# Substitutions at a nanobody's interface with a TlpA family reductase

The target, a TlpA family protein disulfide reductase from Actinomycetota: MRLNLCVRALRLLFVLSLLTGAGCTKSTNANPFPPCTPHSFTSPGKPLPDCTFEGFNGSPTLRLATLRGKPTVLNFWASWCIQCIGEMPAFQQVYASLGGKVAFVGINVLNLQGETMGAGQAFAKRTGVHYKLAFDPHGLLYGHFQNPLRPAMPITVFVDARGIVKELNIGALDAKTLRQKIKTDFGIT

The starting nanobody, numbered sequentially along its chain: QVQLQESGGGLVQAGGSLRLSCTASGRTFSELVMGWFRQAPGKEREFVATVGRSPSDTDYADSVKGRFTISRDNAKNTVYLQMNSLKPEDTAVYYCAAAYFPGYGGGTPTIYWGQGTQVTVSS

This is the structural model for those sequences.
Amino acid sequence: MRLNLCVRALRLLFVLSLLTGAGCTKSTNANPFPPCTPHSFTSPGKPLPDCTFEGFNGSPTLRLATLRGKPTVLNFWASWCIQCIGEMPAFQQVYASLGGKVAFVGINVLNLQGETMGAGQAFAKRTGVHYKLAFDPHGLLYGHFQNPLRPAMPITVFVDARGIVKELNIGALDAKTLRQKIKTDFGIT
Amino acid sequence: QVQLQESGGGLVQAGGSLRLSCTASGRTFSELVMGWFRQAPGKEREFVATVGRSPSDTDYADSVKGRFTISRDNAKNTVYLQMNSLKPEDTAVYYCAAAYFPGYGGGTPTIYWGQGTQVTVSS
């Protein structure tokens, strides 16, 4: 769709590029991933919307429906978030012990307050986390949990094996509190 | 593609009240989250209040809780900020803000800004 149709004519056809400029403007509205369904705000007790996210560093695309069958910790973060740098090593610690029982997914909210793909990738590398990471380049899922005029970072969402949101946590979590929430929400230790 | 127009700013004595209005056009208003920000001279723009798509979904900066009330009227495409018990520290340019966050097809979170309206609270 968007692979720079307007620039594929590398033969220096200046006249043709001027006459076909419409192709360059079309790609700005295309989204290669379908929106989350249903399109509504969500809260504890409601189903997690189904969306598809691009993985980090060539990792496979993540479709949220594939997480059903296993409890999941979803963590929304951005590279400009000081509290996120402090908590993500704690998430890695818990993942190292519980990752077999609980899925961990870190979601970089791309384009929020200038977040770029490169900045998100560099930040994730610095935190040393090894659990799955993906981009939310349009805030498709992030917007289901909070208001973009008052962005809250980090946000952690606890989703049970049936895909039902059990809890939404705003703010940083340490390893002890994260384990306690996993025990309370999922019965897993 | 959202245009915002503020009104209702002005000069008021400390302890007084003022009501700001912001009318939105260009997109379906009921799908917008709305809010107010302010910027005092020499300071960064700061959050004041927001109302979500549901009129009951409100949030406030700590500095204004209990004094300011945000509300929306979807029939008039308008958001309001009722400011009571005003203090000199509330002096700022107040900006209306909107965000359309609908997911696919328009899903990039873009914040739209008004031109601002001056509020001055005298001692």
């Amino acid at each position: 769709m968007r692979l720079n149709l307007c620039v594929r004519a590398l033969r220096l056809l200046f006249v043709l590029s001027l006459l076909t400029g419409a192709g360059c403007t079309k790609s700005t509205n295309a989204n290669p991933f379908p929106p989350c369904t249903p399109h509504s705000f969500t809260s504890p007790g409601k189903p997690l919307p189904d969306c598809t996210f691009e993985g980090f560093n060539g990792s496979p695309t993540l479709r949220l429906a594939t997480l059903r069958g296993k409890p999941t910790v979803l963590n929304f973060w951005a590279s400009w978030c000081i509290q996120c740098i402090g908590e993500m090593p704690a998430f890695q610690q818990v993942y190292a012990s519980l990752g077999g029982k609980v899925a961990f997914v870190g979601i970089n909210v791309l384009n929020l307050q200038g977040e770029t793909m490169g900045a998100g990738q560099a930040f994730a590398k610095r935190t040393g986390v090894h659990y799955k990471l993906a981009f939310d380049p349009h805030g498709l899922l992030y917007g289901h949990f909070q208001n973009p005029l008052r962005p809250a970072m980090p946000i952690t969402v606890f989703v049970d094996a049936r895909g039902i949101v059990k809890e939404l946590n705003i703010g940083a979590l340490d390893a002890k509190t994260l384990r306690q929430k996993i025990k309370t929400d999922f019965g897993i230790t | 593609q959202v245009q915002l127009q503020e009104s209702g700013g002005g000069l008021v004595q400390a302890g007084g009240s003022l009501r700001l209005s912001c009318t939105a056009s260009g997109r379906t208003f009921s799908e917008l989250v709305m809010g107010w920000f302010r910027q005092a001279p020499g300071k960064e723009r700061e959050f004041v209040a927001t109302v979500g798509r549901s009129p009951s979904d409100t949030d406030y900066a700590d500095s204004v809780k209990g004094r300011f009330t945000i509300s929306r009227d979807n029939a008039k495409n308008t958001v309001y900020l009722q400011m009571n018990s005003l203090k000199p520290e509330d002096t700022a340019v107040y900006y209306c803000a909107a965000a359309y966050f609908p997911g696919y097809g328009g899903g990039t979170p873009t914040i739209y800004w008004g031109q601002g309206t001056q509020v001055t609270v005298s001692s």

All structures and outcomes here are computed predictions, with no laboratory measurement behind them.

## The CDR loops near target His138 and Pro148

Problem: Could L32F with G107L boost the starting binder's predicted affinity?

Solution: Yes, it likely does, and this variant becomes the baseline. In CDR3, Gly107 only grazes target His138, whereas Leu107 lies against target Asn111, Leu112, His138 and Gly139. The binder repositions, and its Tyr104 reaches target Pro38. CDR1 position 32 makes no lasting contact either way, so the leucine's added surface is the likelier cause.

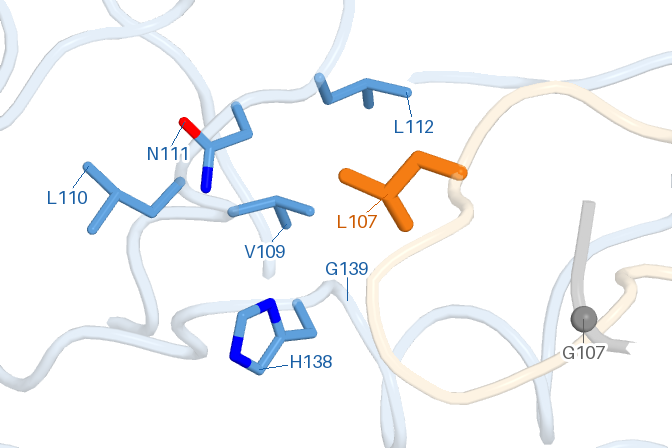
G107L near target Asn111, Leu112, His138 and Gly139, with the old binder overlaid on the new pose (old side chain gray, new orange, target residues blue). Dashes in these pictures mark polar contacts in a single prediction; the text goes by what most predictions agree on, which may be fewer bonds.

Problem: Is F101Y with P109L bad news for predicted binding?

Solution: Yes, it is bad news. In CDR3, Phe101 touches target Gly143, Gln146 and Pro148, and its backbone hydrogen-bonds to target His39. Tyr101 keeps only Pro148. Position 109 trades target Pro148 for Leu112, and losing proline's rigidity may also loosen the loop.

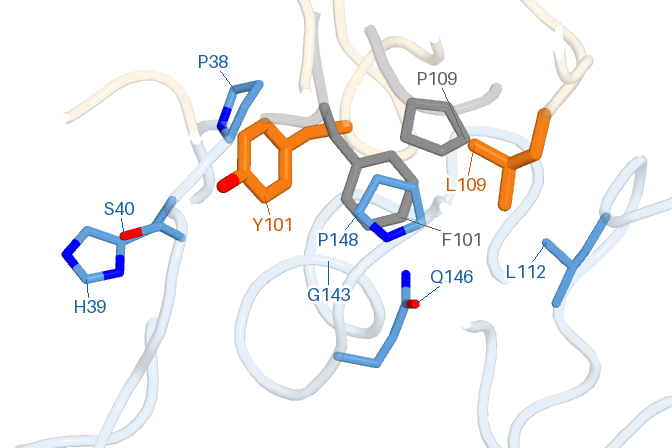
F101Y and P109L near target His39, Leu112, Gln146 and Pro148.

Problem: Is G35L with D59Y expected to enhance or reduce affinity?

Solution: It is expected to reduce it greatly, and no reliable pose emerges. Tyrosine cannot reproduce the salt bridge from CDR2 Asp59 to target Arg150. CDR1 Gly35 sits just beside target Leu149, where leucine may not fit.

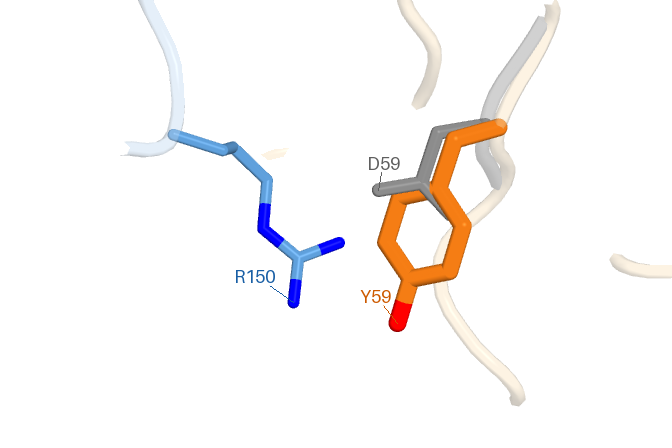
D59Y near target Arg150, overlaid on the earlier pose.

Problem: With R53W and L107G, is the variant predicted to be stronger or weaker than the baseline?

Solution: Neither; it is about equivalent, and the baseline stays. Gly107 gives up leucine's contacts and only brushes target Asn111. In CDR2, Arg53 touches target Phe41, while Trp53 spreads over target His39, Ser40 and Phe41. The broad ring may offset the missing leucine.

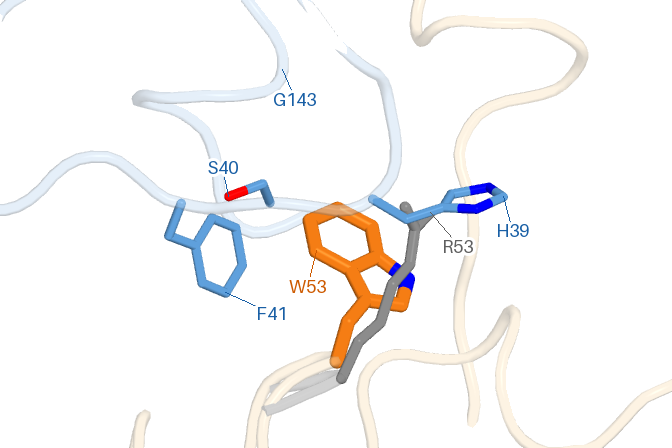
R53W near target His39, Ser40 and Phe41, with the old binder overlaid on the new pose.

Problem: Would F101N with Y104K help or hurt the modelled interaction?

Solution: Neither, really, so neither is kept. Both CDR3 rings go: Asn101 only skims target Gly143, and Lys104 leaves target Pro38 to graze His138. The backbone of binder Gly106 gains hydrogen bonds to target Gly139 and Gln146, which may compensate.

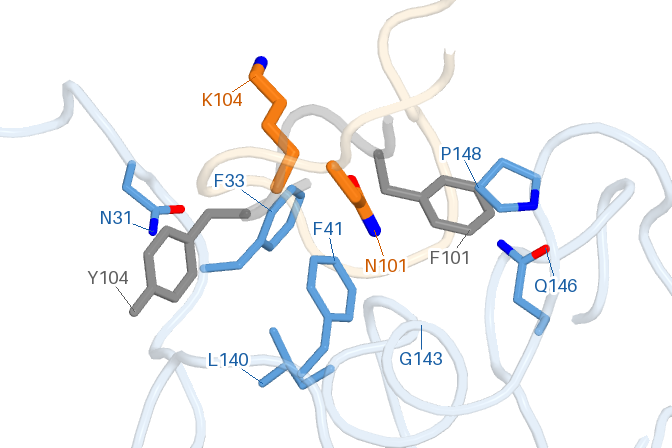
F101N and Y104K near target Leu140, Gly143, Gln146 and Pro148.

## CDR2 and CDR3 around target Asn147

Problem: Is T50R with P102L a gain or a loss for predicted binding?

Solution: Seemingly a large loss, with no dependable pose. CDR2 Thr50 hydrogen-bonds to target Asn147 and touches Leu149, in a space that may be too tight for arginine. CDR3 Pro102 makes a backbone hydrogen bond to target His39, which leucine might disturb by changing the loop's shape.

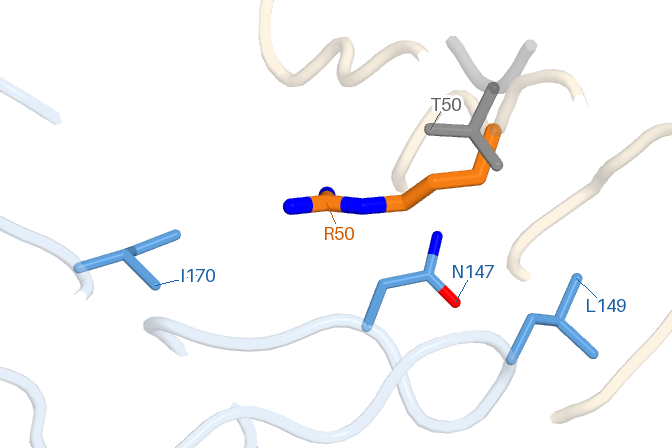
T50R near target Asn147 and Leu149.

Problem: Could A97D with F101G boost predicted affinity?

Solution: No, it likely falls sharply, and the binder cannot be placed with confidence. In CDR3, Ala97 rests against target Leu149, where burying a charged aspartate would be costly. Gly101 removes the ring lying over target Gly143, Gln146 and Pro148. Since the Asn101 variant holds level without that ring, the aspartate is a plausible culprit.

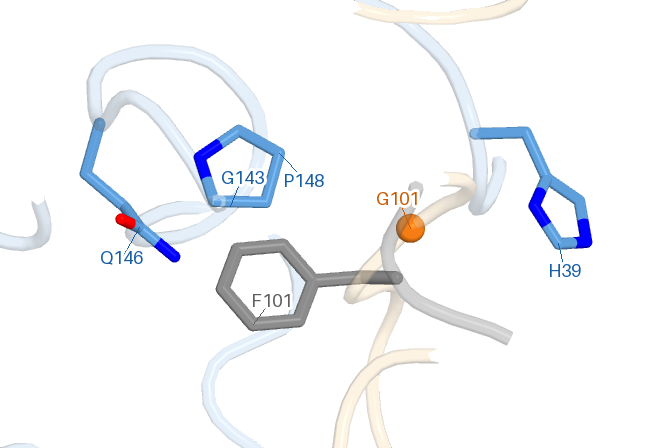
F101G near target Gly143, Gln146 and Pro148, overlaid on the earlier pose.

Problem: Is G52W with F101Y bad news for predicted binding?

Solution: No, it is very good news, and both enter the baseline. CDR2 Gly52 has no stable contact, but Trp52 reaches target Phe41, Asn147 and Pro148. Tyr101 touches target His39 and Pro148 and hydrogen-bonds to Gln146. Binder Asp57 and Asp59 gain hydrogen bonds to target Ser43 and Asn147, respectively. Filling the space at 52 probably matters, and Tyr101's value appears to depend on its neighbors.

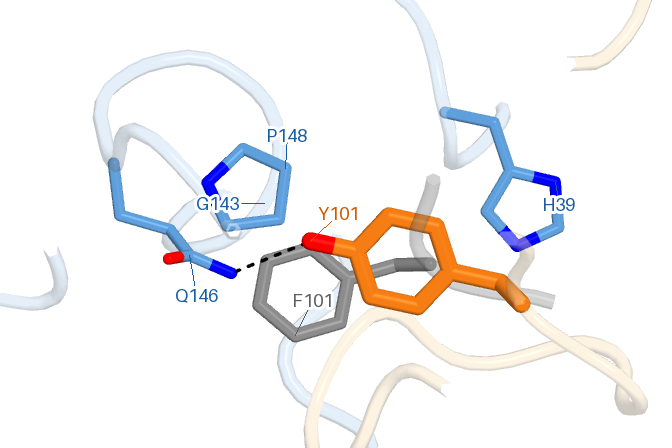
F101Y near target His39, Gly143, Gln146 and Pro148.

Problem: Is D59G with G106L expected to enhance or reduce affinity?

Solution: A large reduction is expected. Gly59 forfeits the hydrogen bond to target Asn147 and the salt bridge to Arg150. CDR3 Gly106 hydrogen-bonds through its backbone to target His138 and Gln146, whereas Leu106 merely grazes target Pro38, His39 and His138. Both substitutions sacrifice polar contacts, so either could be responsible.

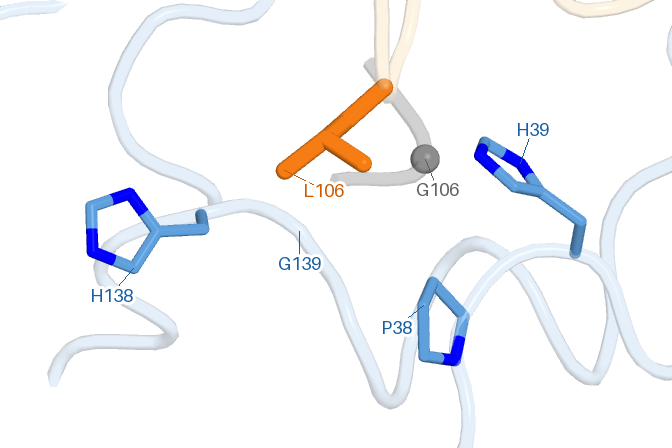
G106L near target Pro38, His39 and His138.

Problem: With W52G and Y101N, is the variant predicted to be stronger or weaker than the baseline?

Solution: Much weaker. Gly52 loses tryptophan's hold on target Phe41, Asn147 and Pro148, and Asn101 touches only target Gly143. The binder moves, and its Asp59 and Gly103 lose hydrogen bonds to target Asn147 and His39. The two rings may together keep it seated.

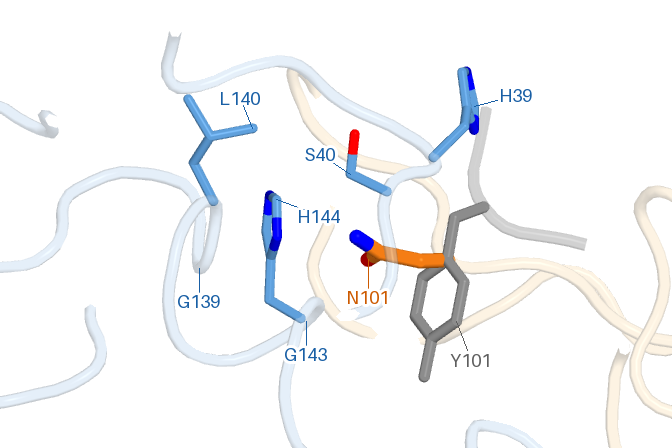
Y101N near target His39 and Gly143, with the old binder overlaid on the new pose.

Problem: Would Y101F with L107G help or hurt the modelled interaction?

Solution: It would hurt badly. Phe101 still touches target His39 and Pro148 but lacks the hydroxyl to bond with Gln146. Gly107 leaves target His138 and Gly139 and only skims Asn111 and Leu112. The binder settles differently, and this time there is no Trp53 that might offset the missing leucine.

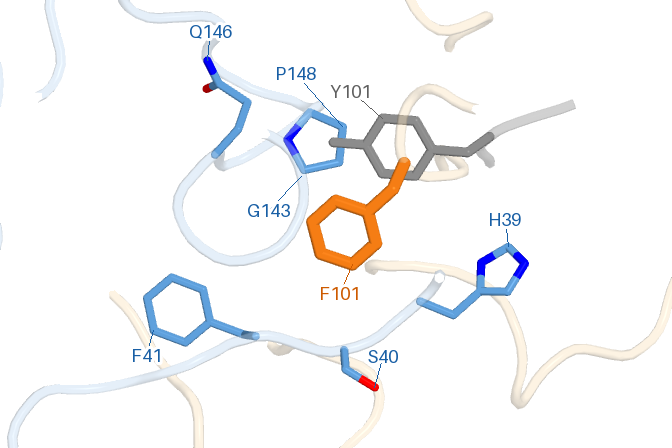
Y101F near target His39, Gln146 and Pro148, with the old binder overlaid on the new pose.

## CDR3 beside target Pro38 and His39

Problem: Is Y104Q with I111F a gain or a loss for predicted binding?

Solution: Seemingly a heavy loss. Tyr104 lies against nonpolar target Pro38 and Leu140, which Gln104 hardly reaches. Phe111 keeps isoleucine's contact with target Leu149 and adds Pro148, while binder Trp52 loses Pro148. The Lys104 variant held level, so crowding by Phe111 may share the blame.

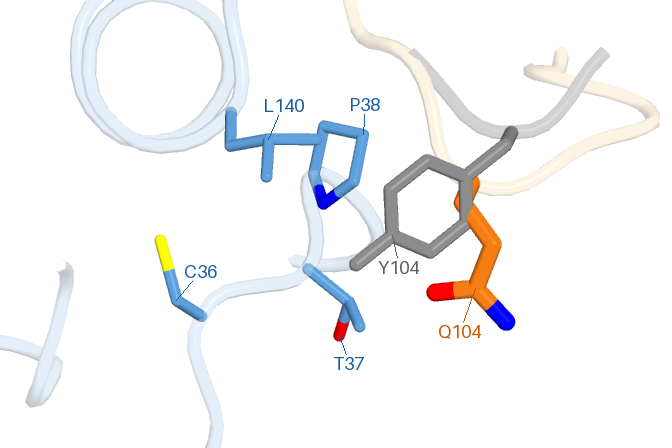
Y104Q near target Pro38 and Leu140.

Problem: Could G103L with G105K boost predicted affinity?

Solution: No, it likely drops steeply. Both glycines hydrogen-bond to target His39 through their backbones, and both bonds vanish. Leu103 meets target Pro38 and Leu140, Lys105 finds no lasting partner, and binder Gly106 loses its bond to target His138. This loop may need backbone angles that glycine adopts most easily.

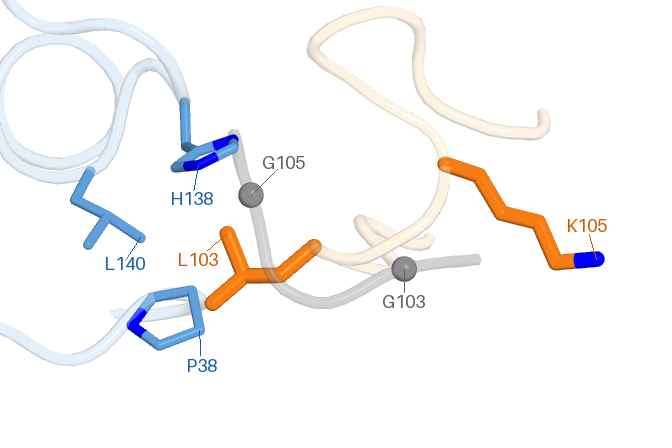
G103L and G105K near target Pro38, His138 and Leu140.

Problem: Is G35H with G105I bad news for predicted binding?

Solution: Yes, very bad news, and no trustworthy pose results. Histidine adds bulk beside target Leu149, while branched isoleucine may distort the backbone that bonds to target His39. Without a pose, both explanations remain tentative.

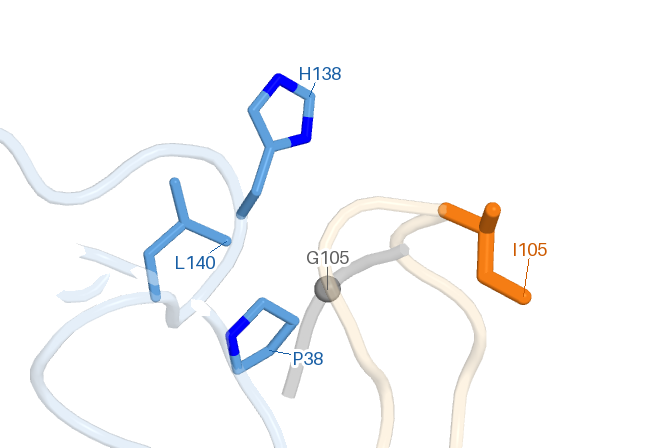
G105I near target Pro38, His138 and Leu140, overlaid on the earlier pose.

## CDR2 and CDR3 across the site

Problem: Is D59T with A99G expected to enhance or reduce affinity?

Solution: It is expected to reduce it greatly. Short, uncharged Thr59 holds neither target Asn147 nor Arg150. In CDR3, Ala99's methyl group fits against target Pro148 and Leu149, which Gly99 only brushes. New contacts from binder Val33 and Thr50 to target Leu149 apparently cannot compensate.

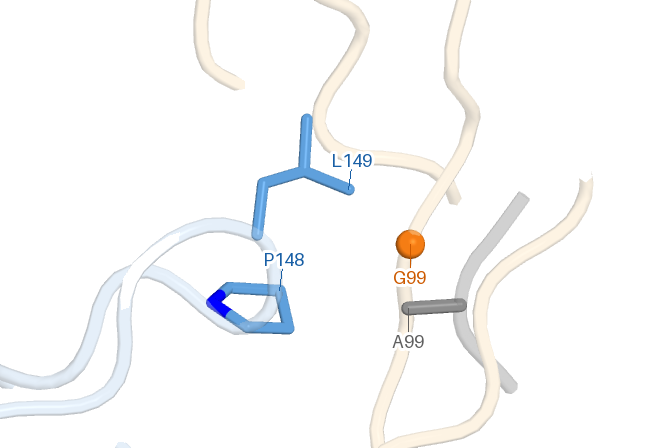
A99G near target Pro148 and Leu149.

Problem: With T50R and Y104F, is the variant predicted to be stronger or weaker than the baseline?

Solution: Far weaker, with no credible pose. Phenylalanine preserves the ring that meets target Pro38 and Leu140, whereas arginine replaces the compact threonine bonded to target Asn147. Both Arg50 variants lose the pose, making it the likelier cause.

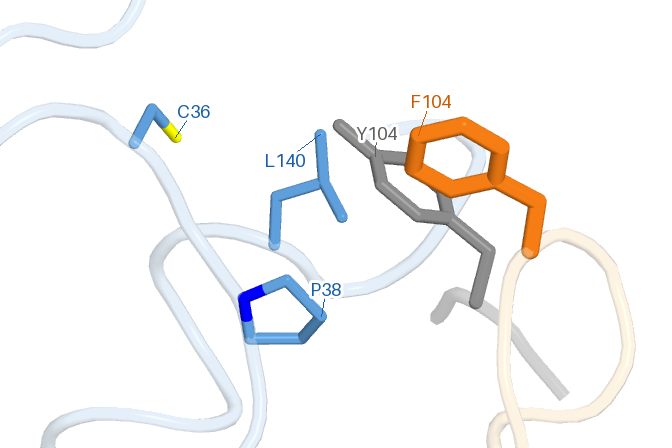
Y104F near target Pro38 and Leu140, overlaid on the earlier pose.

Problem: Would W52Y with T108E help or hurt the modelled interaction?

Solution: It would help, and both join the baseline. Tyr52 retains target Phe41 and Asn147 but gives up Pro148. CDR3 Thr108 has no regular partner, while Glu108 lightly touches target Asn111 and Gln113. Binder Tyr104 gains a backbone hydrogen bond to target His39. These modest changes do not clearly explain the gain.

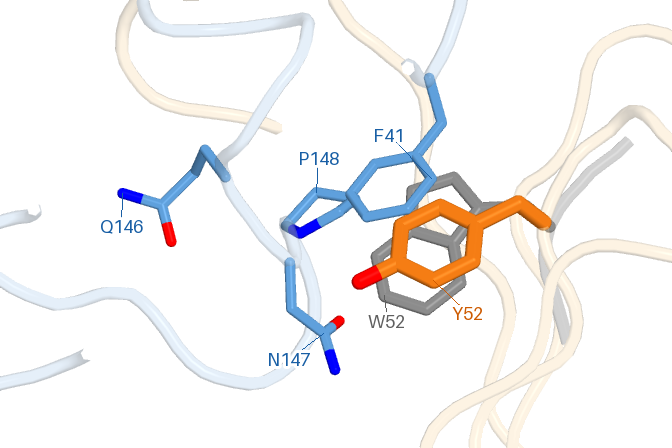
W52Y near target Phe41, Asn147 and Pro148.

Problem: Is Y52G with G105I a gain or a loss for predicted binding?

Solution: Seemingly a large loss. Gly52 leaves target Asn147 and only grazes Phe41, and Ile105 loses glycine's backbone bond to target His39. The binder moves, and its Arg53, Gly103 and Tyr104 also lose hydrogen bonds to that histidine, suggesting that these bonds depend on one shared arrangement.

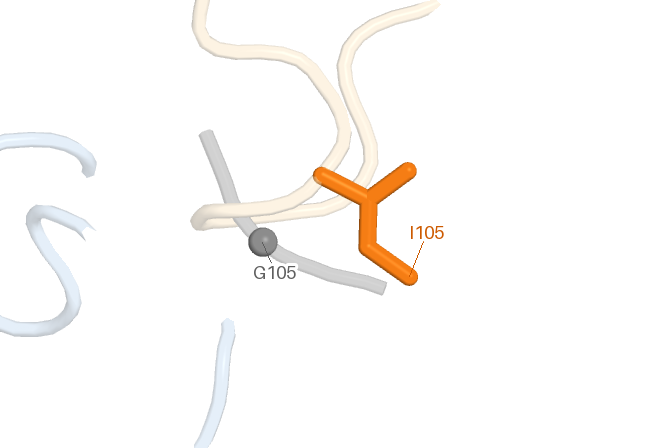
G105I, with the old binder overlaid on the new pose.

## The whole interface

The best design carries L32F, G52Y, F101Y, G107L and T108E, and is predicted to bind far better than the starting nanobody: QVQLQESGGGLVQAGGSLRLSCTASGRTFSEFVMGWFRQAPGKEREFVATVYRSPSDTDYADSVKGRFTISRDNAKNTVYLQMNSLKPEDTAVYYCAAAYYPGYGGLEPTIYWGQGTQVTVSS

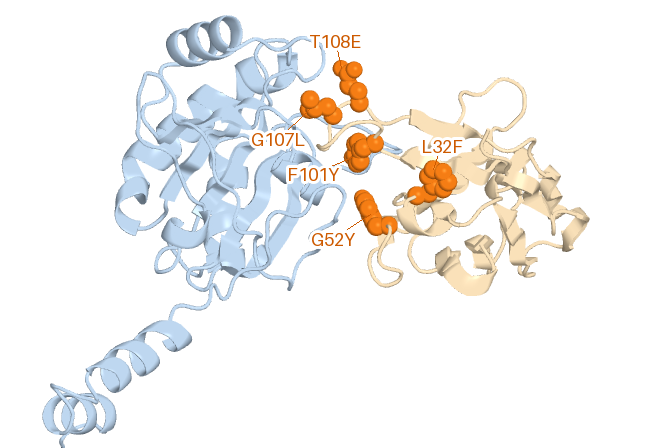
The final complex, with the target pale blue, the binder pale orange and side chains that differ from the start as orange spheres.

The predictions favor an aromatic ring at binder position 52 against target Phe41 and Asn147, and alongside it Tyr101 against target His39 and Pro148. They favor Leu107 beside target Leu112 and His138, and Tyr104 over target Pro38 and Leu140. Target Pro148 and Leu149 suit nonpolar partners, including binder Phe37, Ala97, Ala99, Pro109 and Ile111.

For polar contacts, the predictions favor Thr50 and Asp59 at target Asn147, although the latter's salt bridge to target Arg150 is absent from the final model. They also favor binder Gly103, Gly105 and Gly106, whose backbones bond to target His39, His138 and Gly139.

They disfavor side chains at those glycines, bulk at binder position 35, arginine at 50, charge at 97 and loss of Asp59. Because every variant pairs two substitutions, each of these preferences remains an inference.